Scientist: What surface does this antibody Fv cover on its target, a bacterial hemerythrin family protein?

Target: MSAIAWNDELELGLPLVDEQHRRLIDRYNELAAAYRRREPDDDLAQRLGILLECAVVHFNSEEALMASLGYAGLEEHREEHQDLLQRVRRFQAALAEGRQTITLPVLQYLQHWLLGHVRGADSDFARAARRLAAEALVAQPS

Starting binder: VH: EVQLVESGGGLVQPGGSLRLSCAASGFDVFDKQMHWVRQAPGKGLEWVASIRVYSERTYYADSVKGRFTISADTSKNTAYLQMNSLRAEDTAVYYCARLGDDRALDYWGQGTLVTVSS VL: DIQMTQSPSSLSASVGDRVTITCRASQSINNALAWYQQKPGKAPKLLIYSASSLQSGVPSRFSGSRSGTDFTLTISSLQPEDFATYYCQQGKRSPFTFGQGTKVEIK

Predicted structure:
Amino acid sequence: MSAIAWNDELELGLPLVDEQHRRLIDRYNELAAAYRRREPDDDLAQRLGILLECAVVHFNSEEALMASLGYAGLEEHREEHQDLLQRVRRFQAALAEGRQTITLPVLQYLQHWLLGHVRGADSDFARAARRLAAEALVAQPS
Amino acid sequence: EVQLVESGGGLVQPGGSLRLSCAASGFDVFDKQMHWVRQAPGKGLEWVASIRVYSERTYYADSVKGRFTISADTSKNTAYLQMNSLRAEDTAVYYCARLGDDRALDYWGQGTLVTVSS
Amino acid sequence: DIQMTQSPSSLSASVGDRVTITCRASQSINNALAWYQQKPGKAPKLLIYSASSLQSGVPSRFSGSRSGTDFTLTISSLQPEDFATYYCQQGKRSPFTFGQGTKVEIK
């Protein structure tokens, strides 16, 4: 599984959000690299846990920012976050009970979700936030 | 140059099935929400279904839930609406539309007619 | 589900008239309200997004406003090409419900 390389398409122009996305991508890349090195299943599960903890912090921070700006898409965005967290937590329980292992399809799902969320839903929010700021600047002066 | 083109409409008997396609160009459906909206003859607009492709999240109007399935194929940049157990009240022009970043449907196809009749 | 109550269901007006159409949401939708114009045999066309923002290419005689959960589309001086049906839609969450429409007819 290829690492996610940071690039301009991932830059949203919101410094805190961009830094948090970099951290998420780093944690995903570490998990993917550990999988390629054939690390033991317990070590992979621990790395998934670290990625999930990073995601929870980021989701909470992002939702708070959306709430403070009155972003109309907040509720749907929060639902998307909750759906991922629920799916991953169910998978973590299955890992702990030995019913599942971390596989290439699992890594592909996480990669596609992360890239799609950043490029799609988070990018929509960033553009909306910038338009509100731009409208405020045009409205200011006189 | 964003463009949406629906196809697959036609005449079908009650209880039948039909699959609509919405071919997109000028953007990647992976990054957007794709919506289906229908309009029965002489009636208003009714929202039908939506999909966010990367997360596989789908939503349906109560009137179609359990009978219709929205999906997408990113390799063809196309959204689909599988319509099963069709009823006469499903007769409508079906539009596909894209949700813009301002949460409005900013681009629409020209629609495809579905007629459900014996 | 969020209900969108649109009024009037139809109106008659003359060229040059000021026309006002209203839409009420059953709960807060912040500014996630869009207005569409539809002419017979055509797909709907986005006019206003985010309650008050004019879509590119839409004439400046169209404007939108918000007061709480009440939204208004105004056409400041009606033109012949504005005789159409107008719909509001909330964009806050699924299902993305529409108002029932307002047909604007020539008097």

Colleague: A mostly helical face, rich in acidic side chains and arginines, with an aromatic patch and a short loop. All structures and binding changes here are computed, not measured. Numbering is sequential along each chain; binder residues are marked VH or VL, and the rest are the target's.

Scientist: Would you expect VH Asp28Ala/Arg52Thr to loosen the binder's hold?

Colleague: No, the predicted hold is about the same. Their respective salt bridges to Arg119 and Asp124 disappear, as does VH Asp102's to Arg131, suggesting these are dispensable here. The starting design remains the current lead.

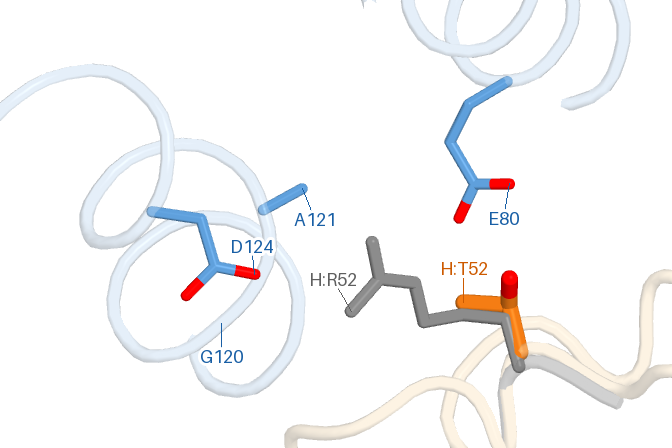
VH Arg52Thr near Glu80 and Asp124, with the old side chain gray, the new orange and target residues blue. Dashes in these pictures mark polar contacts in a single prediction; the text goes by what most predictions agree on, which may be fewer bonds.

Scientist: Would VH Phe30Asp/VL Phe96Tyr count as affinity-maturing?

Colleague: No, computed affinity stays flat, so neither is kept. VL Tyr96 gains a hydrogen bond to Glu76, but VH Asp30 gives up the ring's packing against His112 and Gly116, and its neighbors lose contacts with Arg119. Gain and loss may cancel.

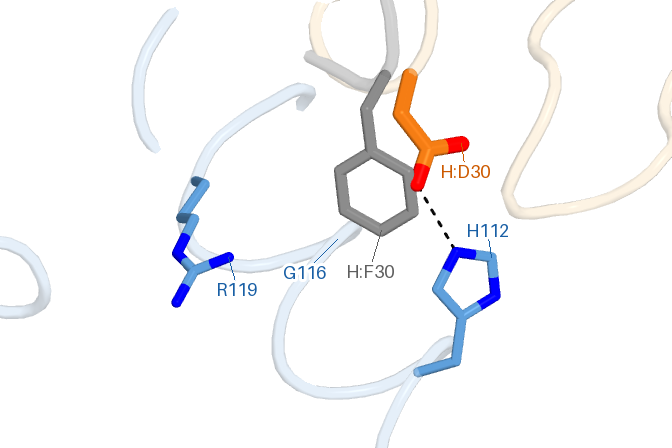
VH Phe30Asp with target His112, Gly116 and Arg119.

Scientist: Weaker or stronger with VH Arg52Ile/Arg57His?

Colleague: Far weaker in the prediction, so the lead stands. VH Arg52 paired with Asp124, and VH Arg57 with Glu79 and Asp83. Removing both positive charges may suit this acidic surface poorly, but the candidate cannot be placed reliably, so its contacts are unknown.

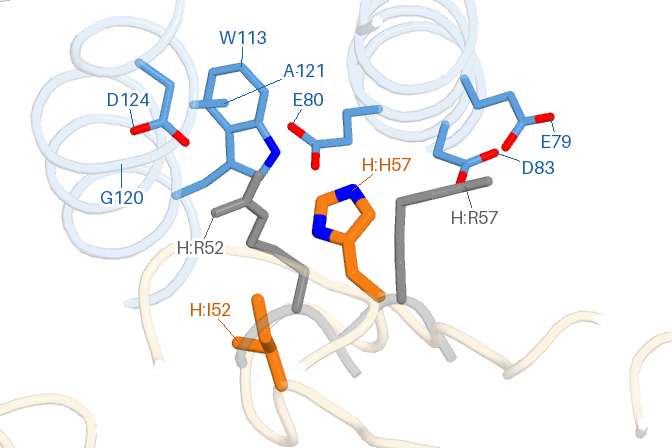
VH Arg52Ile/Arg57His with target Glu79, Asp83 and Asp124.

Scientist: I'm worried VH Asp31Ile might wreck binding. Should I be?

Colleague: No, it is predicted to enhance binding greatly, and becomes the current lead. Isoleucine still lies against Arg119, without aspartate's salt bridge. VH Arg52's bridge to Asp124 and VH Tyr54's hydrogen bond to His117 also go. Perhaps a compact nonpolar group suits arginine's hydrocarbon stem and avoids the cost of stripping water from a charge.

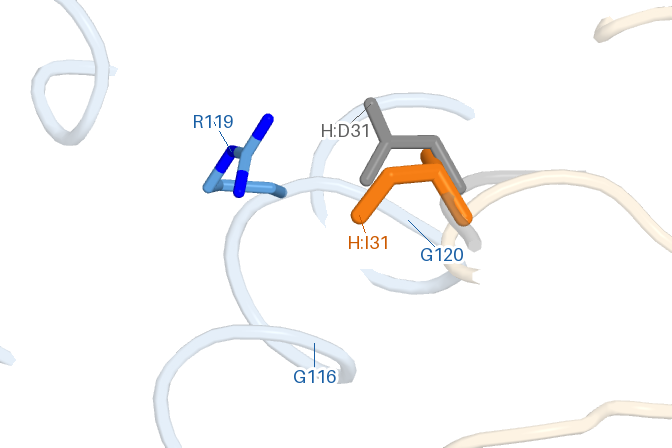
VH Asp31Ile with target Gly116, Arg119 and Gly120.

Scientist: Would VL Phe96Trp be preferred over the current lead?

Colleague: No, neither is predicted to bind better, so phenylalanine stays. Both rings only graze Glu76.

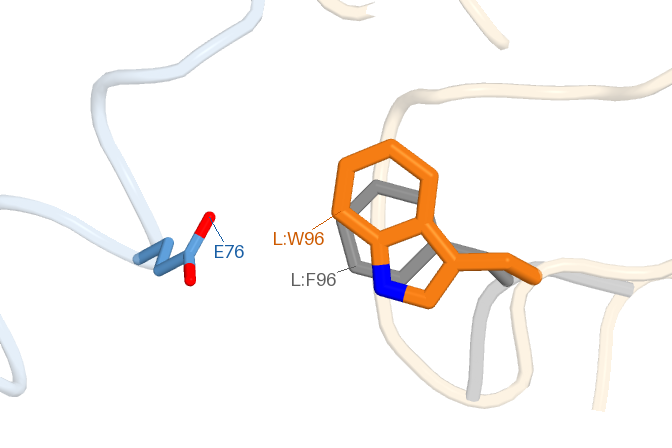
VL Phe96Trp with target Glu76.

Scientist: What's the binding outcome of VH Glu56Asp?

Colleague: No meaningful computed shift, so glutamate stays. The shorter side chain loses a salt bridge to Arg87 and packing against Tyr109. A new hydrogen bond from VH Tyr54 to Ala121's backbone may compensate.

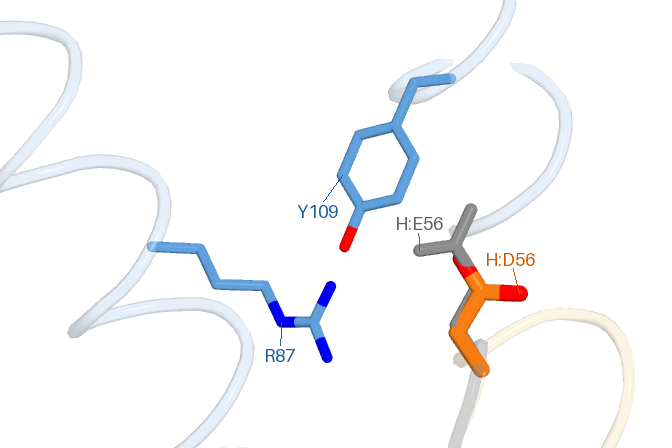
VH Glu56Asp with target Arg87 and Tyr109.

Scientist: Would you expect VH Gln33Lys/VL Lys92Tyr to loosen the hold?

Colleague: No, the modelled hold tightens, and both are carried forward. VH Lys33 turns a hydrogen bond with Glu76 into a salt bridge, while VL Tyr92 rests against Glu75, which lysine only brushed. Either could be responsible, and the gain comes despite lost bridges to Glu79 and Arg87.

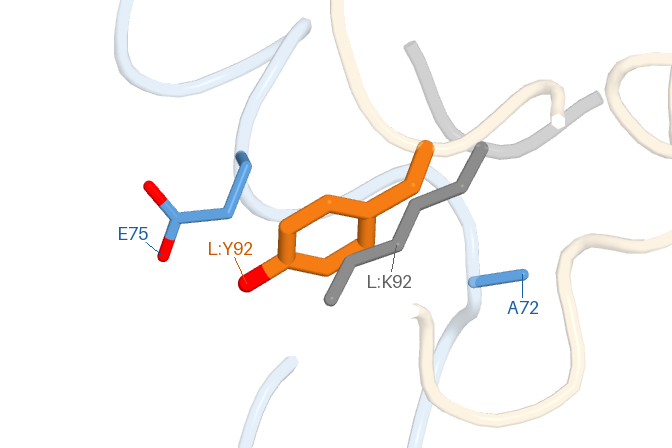
VL Lys92Tyr with target Ala72 and Glu75.

Scientist: Would VH Arg52Tyr/Ser55Phe mature affinity?

Colleague: No, predicted affinity erodes sharply, so the lead stands. VH Arg52, which now bridges to Glu80, gives way to a tyrosine bonding with Glu76. VH Phe55 presses against Glu80 and Asp83, which serine scarcely reached, and VH Tyr54 leaves Trp113. The added rings may crowd this loop, outweighing new salt bridges elsewhere.

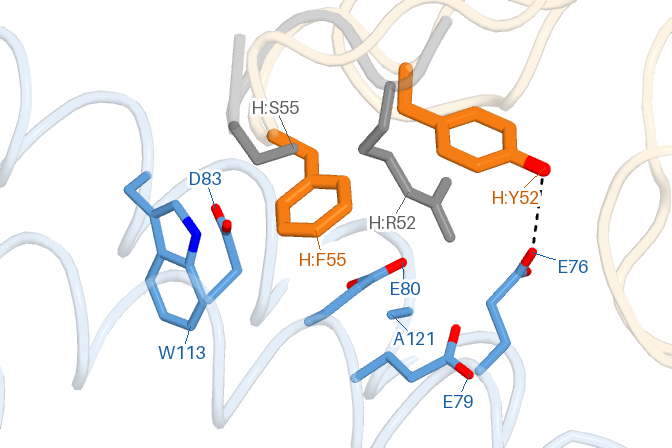
VH Arg52Tyr/Ser55Phe with target Glu76, Glu80, Asp83 and Trp113.

Scientist: Weaker or stronger with VH Tyr54His/Ser55Gly?

Colleague: Weaker, as modelled, and not kept. Histidine retains tyrosine's packing against Gly116 and His117 but loses Trp113 and the hydrogen bond to Glu80. New contacts, including VH Gly55's backbone bond to Tyr109, apparently fail to compensate.

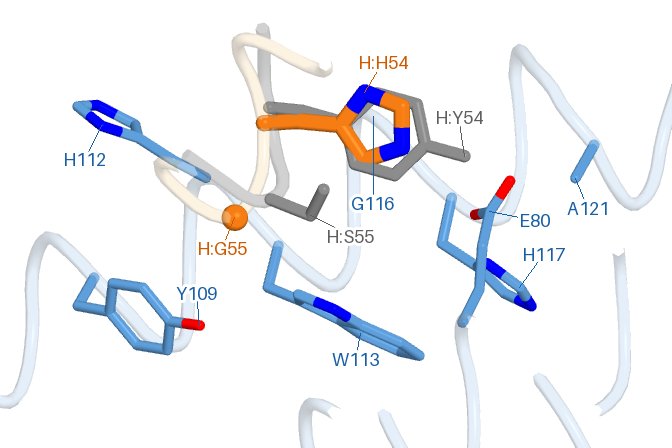
VH Tyr54His/Ser55Gly with target Glu80, Tyr109, Trp113 and His117.

Scientist: Should I worry that VH Phe30Glu/Ile31Glu might wreck binding?

Colleague: Yes, binding is predicted to worsen greatly, so both are dropped. The glutamates still meet His112 and Arg119, even adding a hydrogen bond to His112. Partly burying charges where nonpolar groups sat probably costs more than the new polar contacts return.

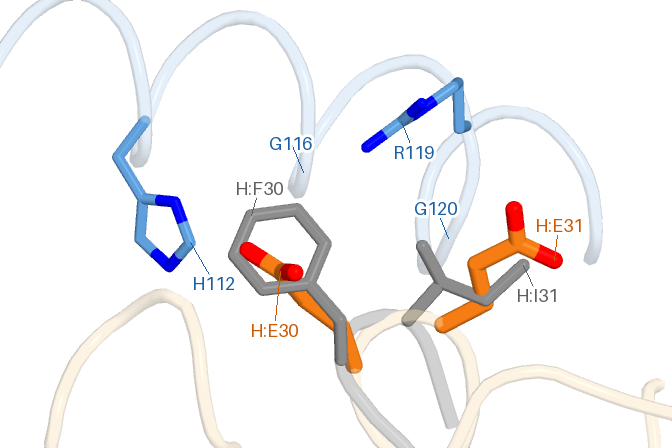
VH Phe30Glu/Ile31Glu with target His112 and Arg119.

Scientist: Would VH Arg103Gln/VL Phe96Tyr be preferred for engaging the target?

Colleague: Yes, this candidate is predicted to bind better and becomes the current lead. Glutamine lies against Glu76 instead of forming a salt bridge, and tyrosine's hydroxyl bonds to that carboxylate. VL Asn31 and VL Tyr49 gain hydrogen bonds to Gly70's backbone and Arg131, respectively. The earlier pairing with VL Phe96Tyr brought no gain, and neither replacement can be credited alone.

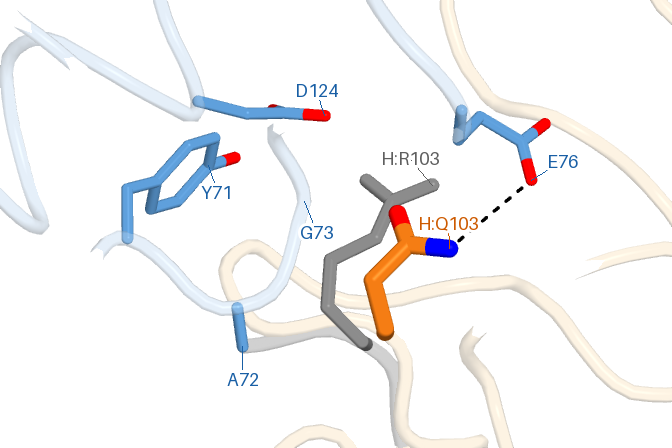
VH Arg103Gln with target Ala72, Gly73 and Glu76.

Scientist: What's the binding outcome of VH Tyr54Thr/Gln103Asn?

Colleague: A large predicted reduction, so the lead stands. Threonine keeps only Gly116, losing Glu80, Trp113 and His117, while asparagine keeps Gly73 but loses Glu76. Both seem too short for their sites.

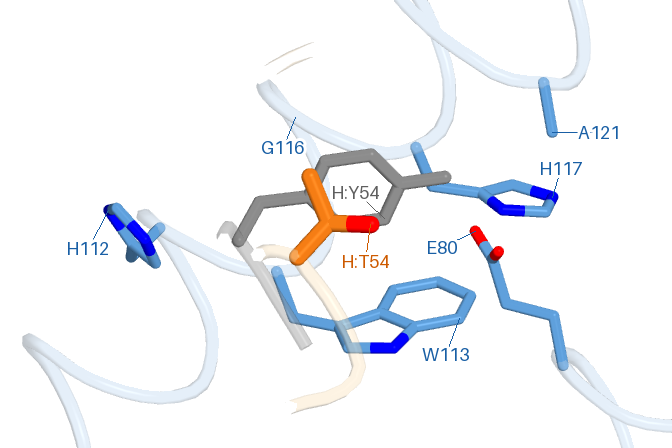
VH Tyr54Thr with target Glu80, Trp113, Gly116 and His117.

Scientist: Would you expect VH Arg52Gln/Tyr54Val to loosen the hold?

Colleague: Yes, the computed hold loosens greatly, and neither is kept. Glutamine loses arginine's bridge to Glu80 and finds no stable partner. Valine merely skims Gly116, abandoning tyrosine's other contacts. Nearby, VH Phe30 slips off His112, suggesting the disruption spreads.

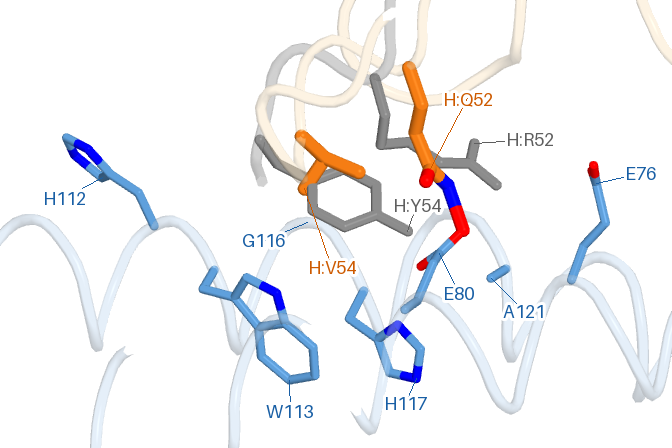
VH Arg52Gln/Tyr54Val with target Glu80, Trp113 and Gly116.

Scientist: Would VH Ile31Trp/Lys32Tyr be affinity-maturing?

Colleague: No, predicted affinity falls steeply, so the lead stands. Tryptophan extends the packing from Arg119 to Leu115 and Gly116, but tyrosine loses lysine's bridge to Asp124 and makes no lasting contact. VH Asp28 also loses its bridge to Arg119. Lost charge pairing, added bulk or both could be responsible.

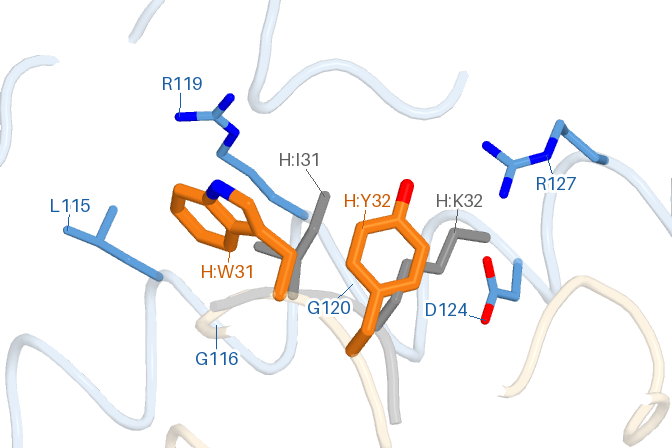
VH Ile31Trp/Lys32Tyr with target Leu115, Arg119 and Asp124.

Scientist: Weaker or stronger with VL Ser50Tyr?

Colleague: Weaker by prediction, so serine stays. Tyrosine settles against Ala72, which serine hardly reached, but VH Asp101 loses its backbone bond to Tyr71, VH Asp102 its bridge to Arg131, and VH Arg57 its packing against Asp83. The ring may nudge the binder out of position.

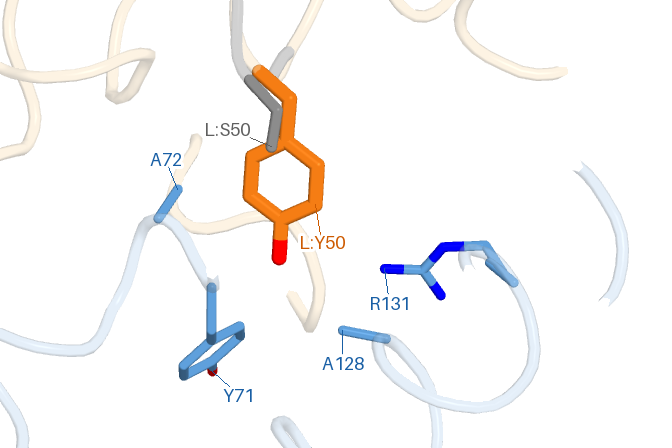
VL Ser50Tyr with target Tyr71, Ala72 and Arg131.

Scientist: Which design is best overall?

Colleague: The one combining VH Asp31Ile/Gln33Lys/Arg103Gln with VL Lys92Tyr/Phe96Tyr. It is predicted to bind far better than the start, with a confidently modelled interface.

Final binder: VH: EVQLVESGGGLVQPGGSLRLSCAASGFDVFIKKMHWVRQAPGKGLEWVASIRVYSERTYYADSVKGRFTISADTSKNTAYLQMNSLRAEDTAVYYCARLGDDQALDYWGQGTLVTVSS VL: DIQMTQSPSSLSASVGDRVTITCRASQSINNALAWYQQKPGKAPKLLIYSASSLQSGVPSRFSGSRSGTDFTLTISSLQPEDFATYYCQQGYRSPYTFGQGTKVEIK

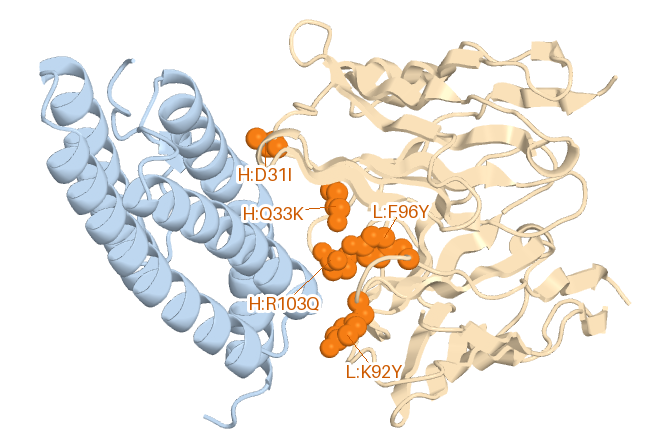
The final complex, with the target pale blue, the binder pale orange and changed side chains as orange spheres.

Scientist: So what does this target want from a binder?

Colleague: The predictions favor a compact nonpolar side chain at VH 31 against Arg119, the only gain traced to a single replacement. They also favor keeping VH Tyr54, whose ring covers Trp113, Gly116 and His117 while it bonds to Glu80, and positive charges at VH 32, 33, 52 and 57 facing Asp124, Glu76, Glu80 and Asp83. Around Glu75 and Glu76, they favor neutral polar groups with enough reach: VH Gln103, VL Tyr92 and VL Tyr96. Those preferences come from paired replacements, so they are less certain, and VH Arg52 appears dispensable in the starting design.

They argue against shrinking VH 54, removing the arginines at VH 52 and 57 together, placing acids at both VH 30 and 31, and adding rings at VH 31 and 32, VH 52 and 55, or VL 50. An extra salt bridge alone is a poor guide to predicted affinity here.